Fitting a nanobody to the surface of ribonuclease VapC

How does a protein grip a surface where small oily side chains sit among charged ones and exposed backbone? Burying hydrocarbon is favorable, but every polar group stripped of its water needs a new partner. That was the problem facing a nanobody at this site on ribonuclease VapC from Actinomycetota. The structures and binding outcomes alike were computer predictions, never measurements.

The target sequence was: MTVVVDSGFVLALARRRDPRHAEAVGILAELDEDLVTSPLALADLDRSVADALGDEARHAVWRDFERGAYAVRWWADALKETLAIAGDHPGLGLATASLVALAGRVNTRRVATFDEQFRTLTTPDGEAFVVLPADR

The starting nanobody was: QWQLVESGGGLVQAGGSLRLSCTASGFEVDIGWMGWYRQTAGNEREWVAFIFADGSASYADSVKGRFTISRDNAKNTVYLQMNSLKPEDTAVYYCAARRLGRRRWSWGQGTPVTVSS

This is the structural model for those sequences.
Amino acid sequence: MTVVVDSGFVLALARRRDPRHAEAVGILAELDEDLVTSPLALADLDRSVADALGDEARHAVWRDFERGAYAVRWWADALKETLAIAGDHPGLGLATASLVALAGRVNTRRVATFDEQFRTLTTPDGEAFVVLPADR
Amino acid sequence: QWQLVESGGGLVQAGGSLRLSCTASGFEVDIGWMGWYRQTAGNEREWVAFIFADGSASYADSVKGRFTISRDNAKNTVYLQMNSLKPEDTAVYYCAARRLGRRRWSWGQGTPVTVSS
Repeated sequence: MTVVVDSGFVLALARRRDPRHAEAVGILAELDEDLVTSPLALADLDRSVADALGDEARHAVWRDFERGAYAVRWWADALKETLAIAGDHPGLGLATASLVALAGRVNTRRVATFDEQFRTLTTPDGEAFVVLPADR
Repeated sequence: QWQLVESGGGLVQAGGSLRLSCTASGFEVDIGWMGWYRQTAGNEREWVAFIFADGSASYADSVKGRFTISRDNAKNTVYLQMNSLKPEDTAVYYCAARRLGRRRWSWGQGTPVTVSS
């Protein structure tokens, strides 16, 4: 069982003063599933953590990834699938498109995010996302 | 094989303090994510306090300013210091850990806390 996480969700966890921090921790506390993301979302996250919290915080996030708190997945067709999704949704961005592709790859509808776009997007199989925390 | 064992619960008057302990075996408390949860009769467990691997802490709004989570790596123990206790803090308190690379939280058996008026 897996939940896709985006950079905004993980940043909210890492940044105690984020206005959504308590909500993100509450979701994390309830999840009994693997947390999975894409390399593109990880790159966005790394920049966001460095900008918002500095290098010490980014190294702490790196250690969480290195220790397996999150899985990072990239498969043979990931770039092709990501570009196709991004092409179909102008303005979505490659990191978010890669998470839509990833949801299809790992066969989940569940996404932990504060990005409202997921409420109108579908998985590659055409199913609605279950957006956490909004759809609790 | 891993275990979490809570202790320190009991009966206390409103305004009083208690310190709960959670000793881990089979894994180190500074590698995973750990938290305290509580459950009142007939309700779902709710998170209370959370400590990340880097030692940073987060609190539910209902306990912020009154409760403090901390960690002693040498004793492999996580603590919950509960001050200014109120009758609504009465619950069974559970320690939980999410080890790296695991799909689920591991739970202790709980320690009851009763706050009398």

Numbering ran sequentially along each chain, without an antibody scheme. At the start, binder framework residues Y37 and W47, with F50 of CDR2, lay along the target helix bearing V25, L28 and A29. CDR3 reached the target loops around E33 and A69. Each step was compared with the baseline, the best design up to that point.

The first step replaced I with D at position 31, in CDR1, and in predicted binding it outperformed the baseline. Both side chains only grazed target R67, although elsewhere binder F52 settled against target V25. Removing an oily group from a largely unburied spot may have helped, but the contacts gave no clear explanation. D31 was carried forward.

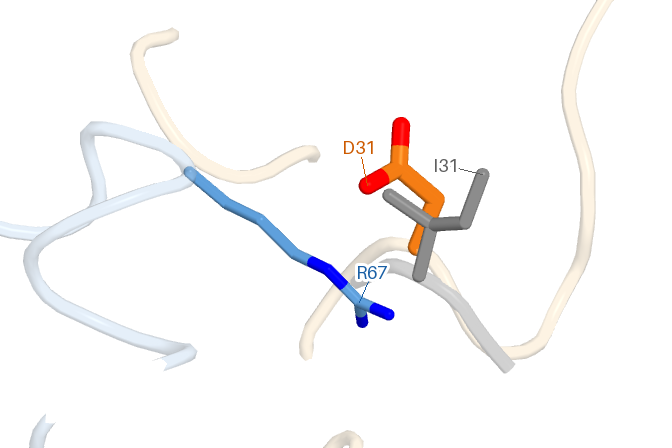
I to D at position 31 near target R67, with the old side chain gray, the new one orange and the target blue. Each close-up shows one of several predicted models, with close polar atoms joined by dashes; the description keeps to bonds found in a majority of the models.

Replacing R with W at position 98, in CDR3, compromised predicted affinity. The arginine had hydrogen-bonded to the backbone of target L31 and E33, whereas the tryptophan rested on target L35. Binder R103 gained a hydrogen bond to the backbone of target G68, but binder G101 lost its bond to G68, binder W105 its bond to target D32, and binder F52 its contact with target V25. In this setting, the new contacts apparently did not repay the losses, and R98 stayed.

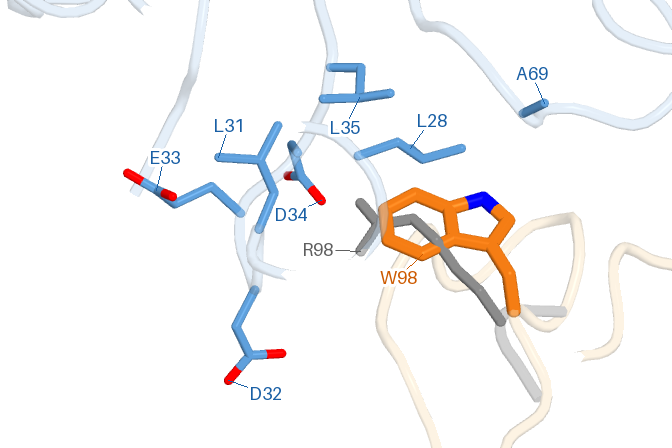
R to W at position 98, with target L28, L31 through L35, and A69.

Next came S to V at position 56, in CDR2, together with R to E at position 102, in CDR3, and modelled binding held about level. The serine had only brushed target R16, and the valine found no lasting partner. Neither residue at 102 engaged the target, which probably explained why a charge reversal was tolerated. Binder F52 lost its contact with target V25, and the baseline stood.

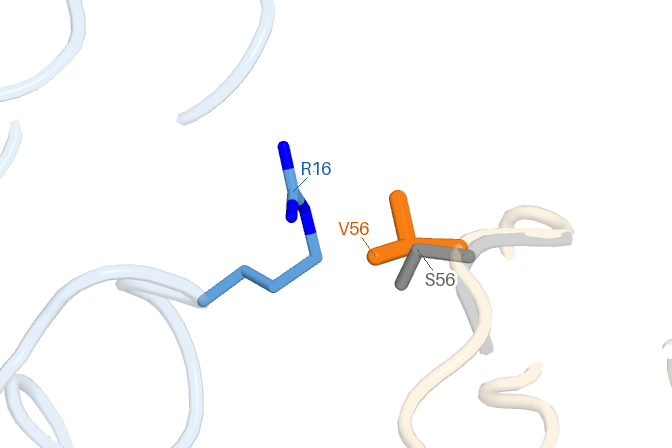
S to V at position 56, with target R16.

Binding was then computed for R to G at position 98, which hurt it badly. The variant could not be placed reliably on the target, so its contacts were unknown. Glycine had no side chain to reach the backbone of target L31 and E33 or to offer anything in exchange, and it may also have loosened CDR3. The replacement was dropped.

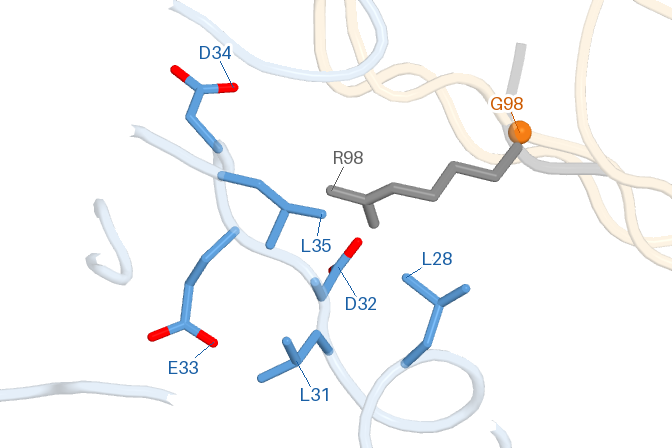
R to G at position 98, laid onto the earlier design's pose, with target L28 and L31 through L35.

When the binder carried R to G at position 104, in CDR3, its expected affinity held roughly steady. The arginine had leaned on target D32, which the glycine scarcely reached. Despite the opposite charges, that contact seemed to contribute little. The baseline was unchanged.

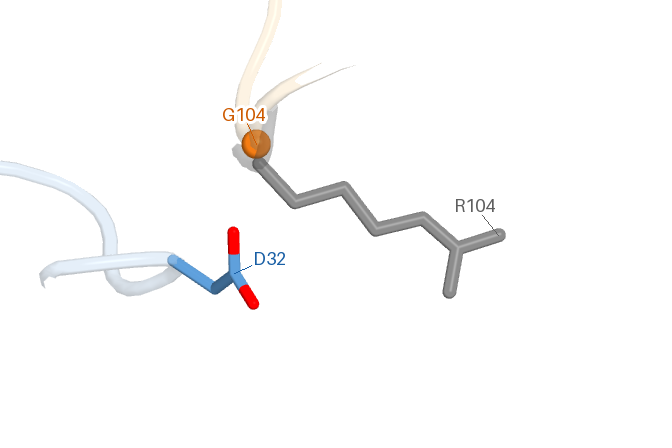
R to G at position 104, with target D32.

The variant with F to L at position 52, in CDR2, and L to V at position 100, in CDR3, lost a great deal of predicted affinity. Binder F52 had covered target H21 and V25, and binder L100 had lain against target R67 and A69. With both shortened, no trustworthy arrangement of the complex emerged. Lost packing was a plausible cause, though neither replacement could be blamed alone, and neither was kept.

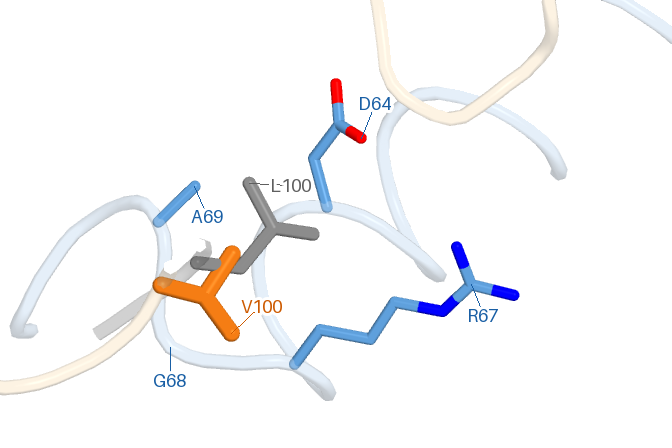
L to V at position 100, with target D64, R67, G68 and A69.

The following step paired R to H at position 98 with L to W at position 100, and its computed binding fell below the baseline. The tryptophan spread over target D64, R67, G68 and A69. The shorter histidine, however, lost the arginine's bonds to the target backbone and made no lasting contact instead, while binder G101 lost its backbone bond to target G68. These losses may have outweighed the broader packing, but the two effects could not be separated. The pair was set aside.

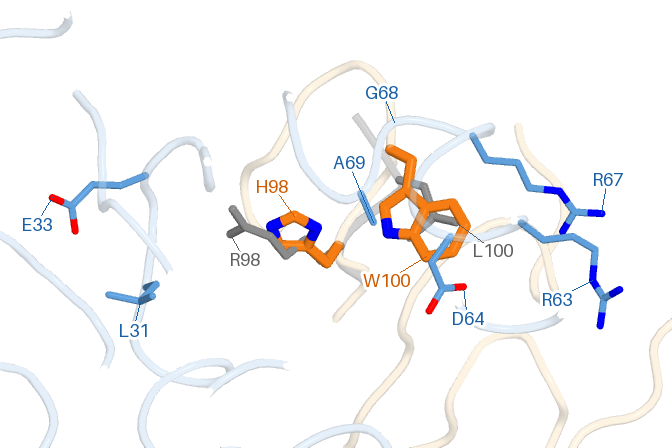
R to H at position 98 and L to W at position 100, with target residues including L31, E33, D64, R67 and A69.

Replacing D with N at position 31 left predicted affinity essentially intact. The neutral amide, like the acid before it, only skimmed target R67, suggesting that negative charge was not needed here. D31 remained in the baseline.

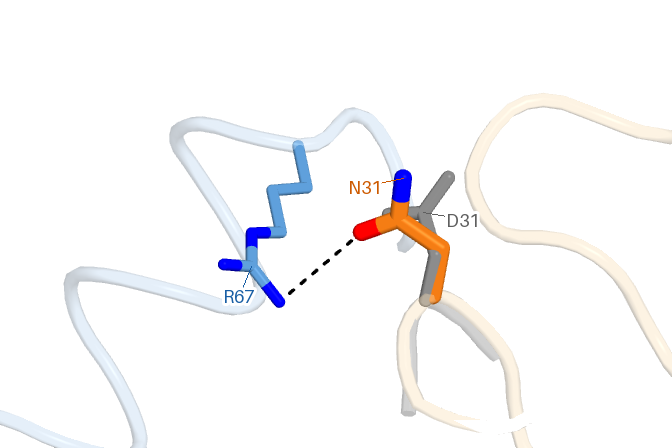
D to N at position 31, with target R67.

Then it was the turn of L to F at position 100, and modelled binding improved. The phenylalanine kept the leucine's contacts with target R67 and A69 and extended to target D64. Even charged residues offer carbon atoms to pack against, and a broad, flat ring probably covered them more fully than a branched chain had. F100 joined D31 in the baseline.

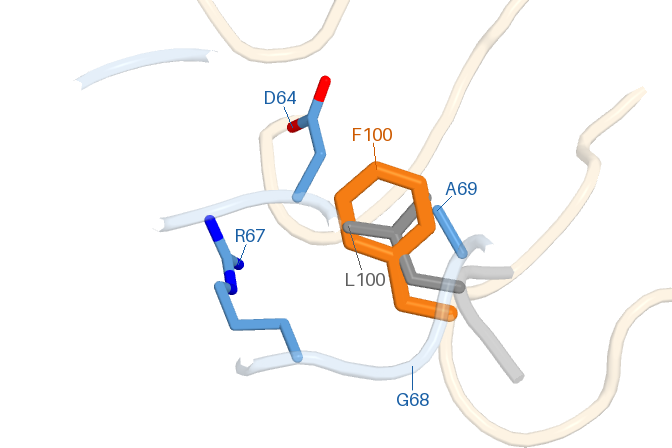
L to F at position 100, with target D64, R67, G68 and A69.

Binding was next predicted for D to E at position 30 with W to I at position 33, both in CDR1, which weakened it greatly. The tryptophan had spanned target L28, L35, A69 and Y70, a largely hydrophobic patch, while the isoleucine hardly reached L28. At position 30, a backbone hydrogen bond with target R67 dwindled to a glancing contact. Binder W47, S58 and F100 also lost packing against target G26, H21 and D64, respectively, although binder R104 gained a salt bridge to target D32. Losing the large ring seemed the likelier cause, but this step did not isolate it. Both replacements were discarded.

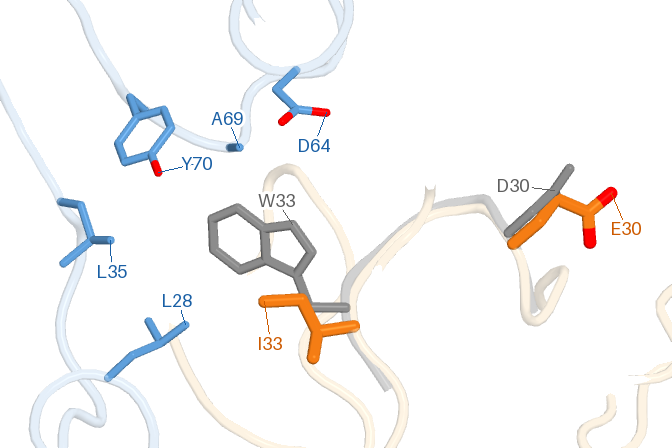
W to I at position 33 and D to E at position 30, with target L28, L35, D64, A69 and Y70.

With R to M at position 103, in CDR3, the binder's expected affinity stayed about the same. The arginine had formed a salt bridge with target D34 and lain against G68 and A69, whereas the methionine rested on target D34 and Y70. Packing apparently could stand in for the charge pair. The baseline kept R103.

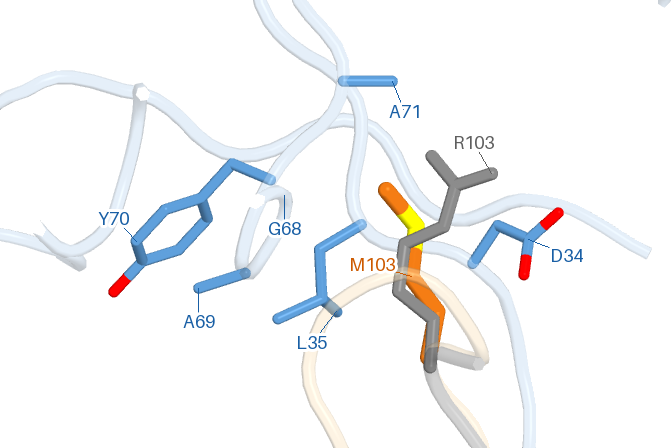
R to M at position 103, with target D34, L35 and G68 through A71.

The variant with W to F at position 33 lost predicted affinity. The phenylalanine still met target L28 and A69 but no longer reached L35 or Y70. An aromatic ring alone therefore seemed insufficient, and the patch probably needed the full breadth of tryptophan's fused rings. W33 stayed.

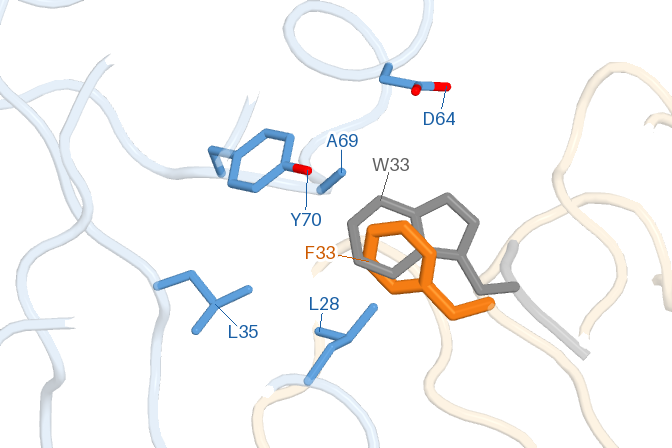
W to F at position 33, with target L28, L35, D64, A69 and Y70.

Another step combined D to Y at position 54 with S to G at position 58, both in CDR2, and its computed binding fell far short of the baseline. The tyrosine lay against target A60 and D64, where the aspartate had merely brushed A60, and binder F52 picked up target L13. The glycine, though, gave up the serine's hydrogen bond and packing with target H21, and binder W105 lost its packing on target L28. The missing hydroxyl, a shift forced by the bulky tyrosine, or both could have been responsible. Neither replacement went forward.

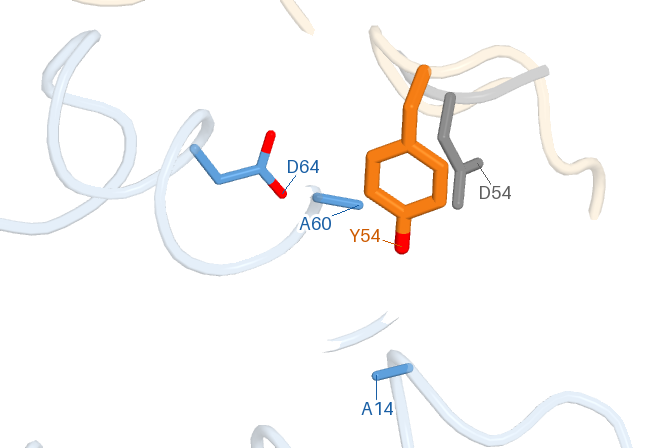
D to Y at position 54, with target A14, A60 and D64.

Replacing D with G at position 31 largely spared predicted affinity. In this baseline the aspartate formed a salt bridge with target R67, which the glycine only grazed. Since asparagine had also been tolerated, the first step's gain probably owed more to removing isoleucine than to adding a charge. D31 was retained.

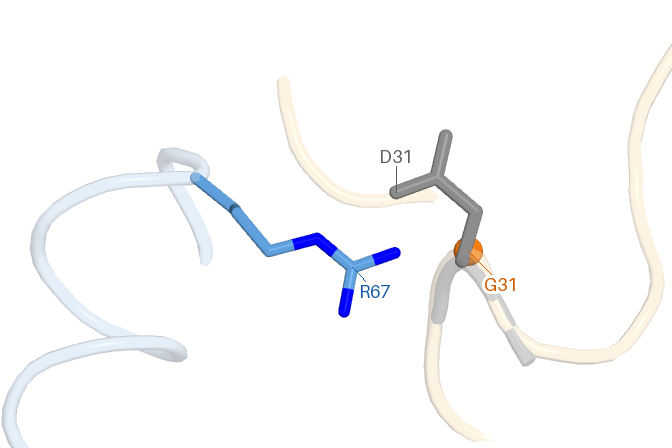
D to G at position 31, with target R67.

Then came G to A at position 32, in CDR1, with R to W at position 98, and modelled binding improved. Neither residue at 32 made lasting contact with the target. The tryptophan gave up the arginine's bonds to target L31 and E33 and rested on L35, as before, but now also hydrogen-bonded to the backbone of target A69. Binder F100 gained packing on target G68, and binder R103 on target Y70, while binder W105 lost its backbone bond to target D32.

Why did tryptophan fare differently this time? Alanine may have stiffened CDR1 in a helpful shape, but F100 had also arrived since the second step, so the alanine could not take sole credit. Both replacements entered the baseline.

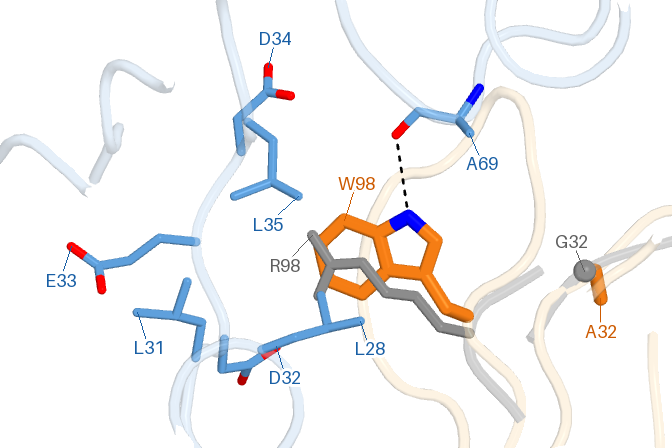
R to W at position 98 and G to A at position 32, with target L28, L31 through L35, and A69.

That design, carrying D31, A32, W98 and F100, was the best overall, and its predicted binding was far better than that of the start, with a confidently modelled interface.

Its sequence was: QWQLVESGGGLVQAGGSLRLSCTASGFEVDDAWMGWYRQTAGNEREWVAFIFADGSASYADSVKGRFTISRDNAKNTVYLQMNSLKPEDTAVYYCAAWRFGRRRWSWGQGTPVTVSS

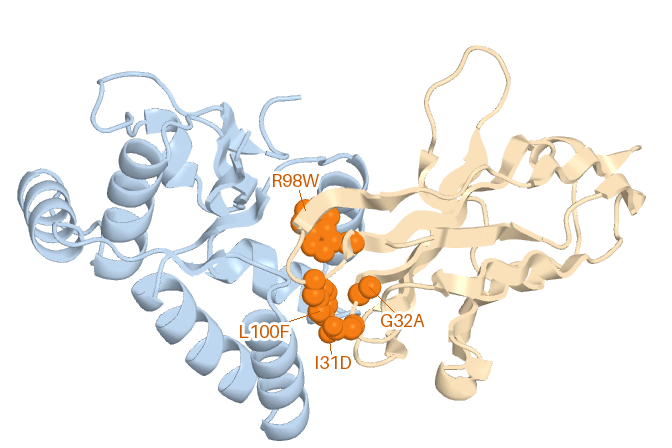
The whole final complex, with the target pale blue, the binder pale orange and the side chains that differ from the start as orange spheres.

What, then, did this target want? The predictions favored broad aromatic side chains, supported by hydrogen bonds to the target backbone. On the binder, they favored tryptophan at 33 over target L28, A69 and Y70, and phenylalanine at 100 across target D64 and R67 through A69. Position 98 did best with a side chain that bonded to the backbone, either arginine or, in the company of A32 and F100, tryptophan. Binder Y37, W47, F50 and W105 lined the helix around target A29, and S58 bonded to target H21, although none was varied alone.

Charge seemed to matter less, since binder position 31 accepted aspartate, asparagine or glycine, and 102, 103 and 104 each tolerated losing arginine. The predictions argued against isoleucine at 31, a smaller side chain at 33 and glycine at 98. They also disfavored three pairings: histidine at 98 with tryptophan at 100, shorter side chains at both 52 and 100, and tyrosine at 54 with glycine at 58.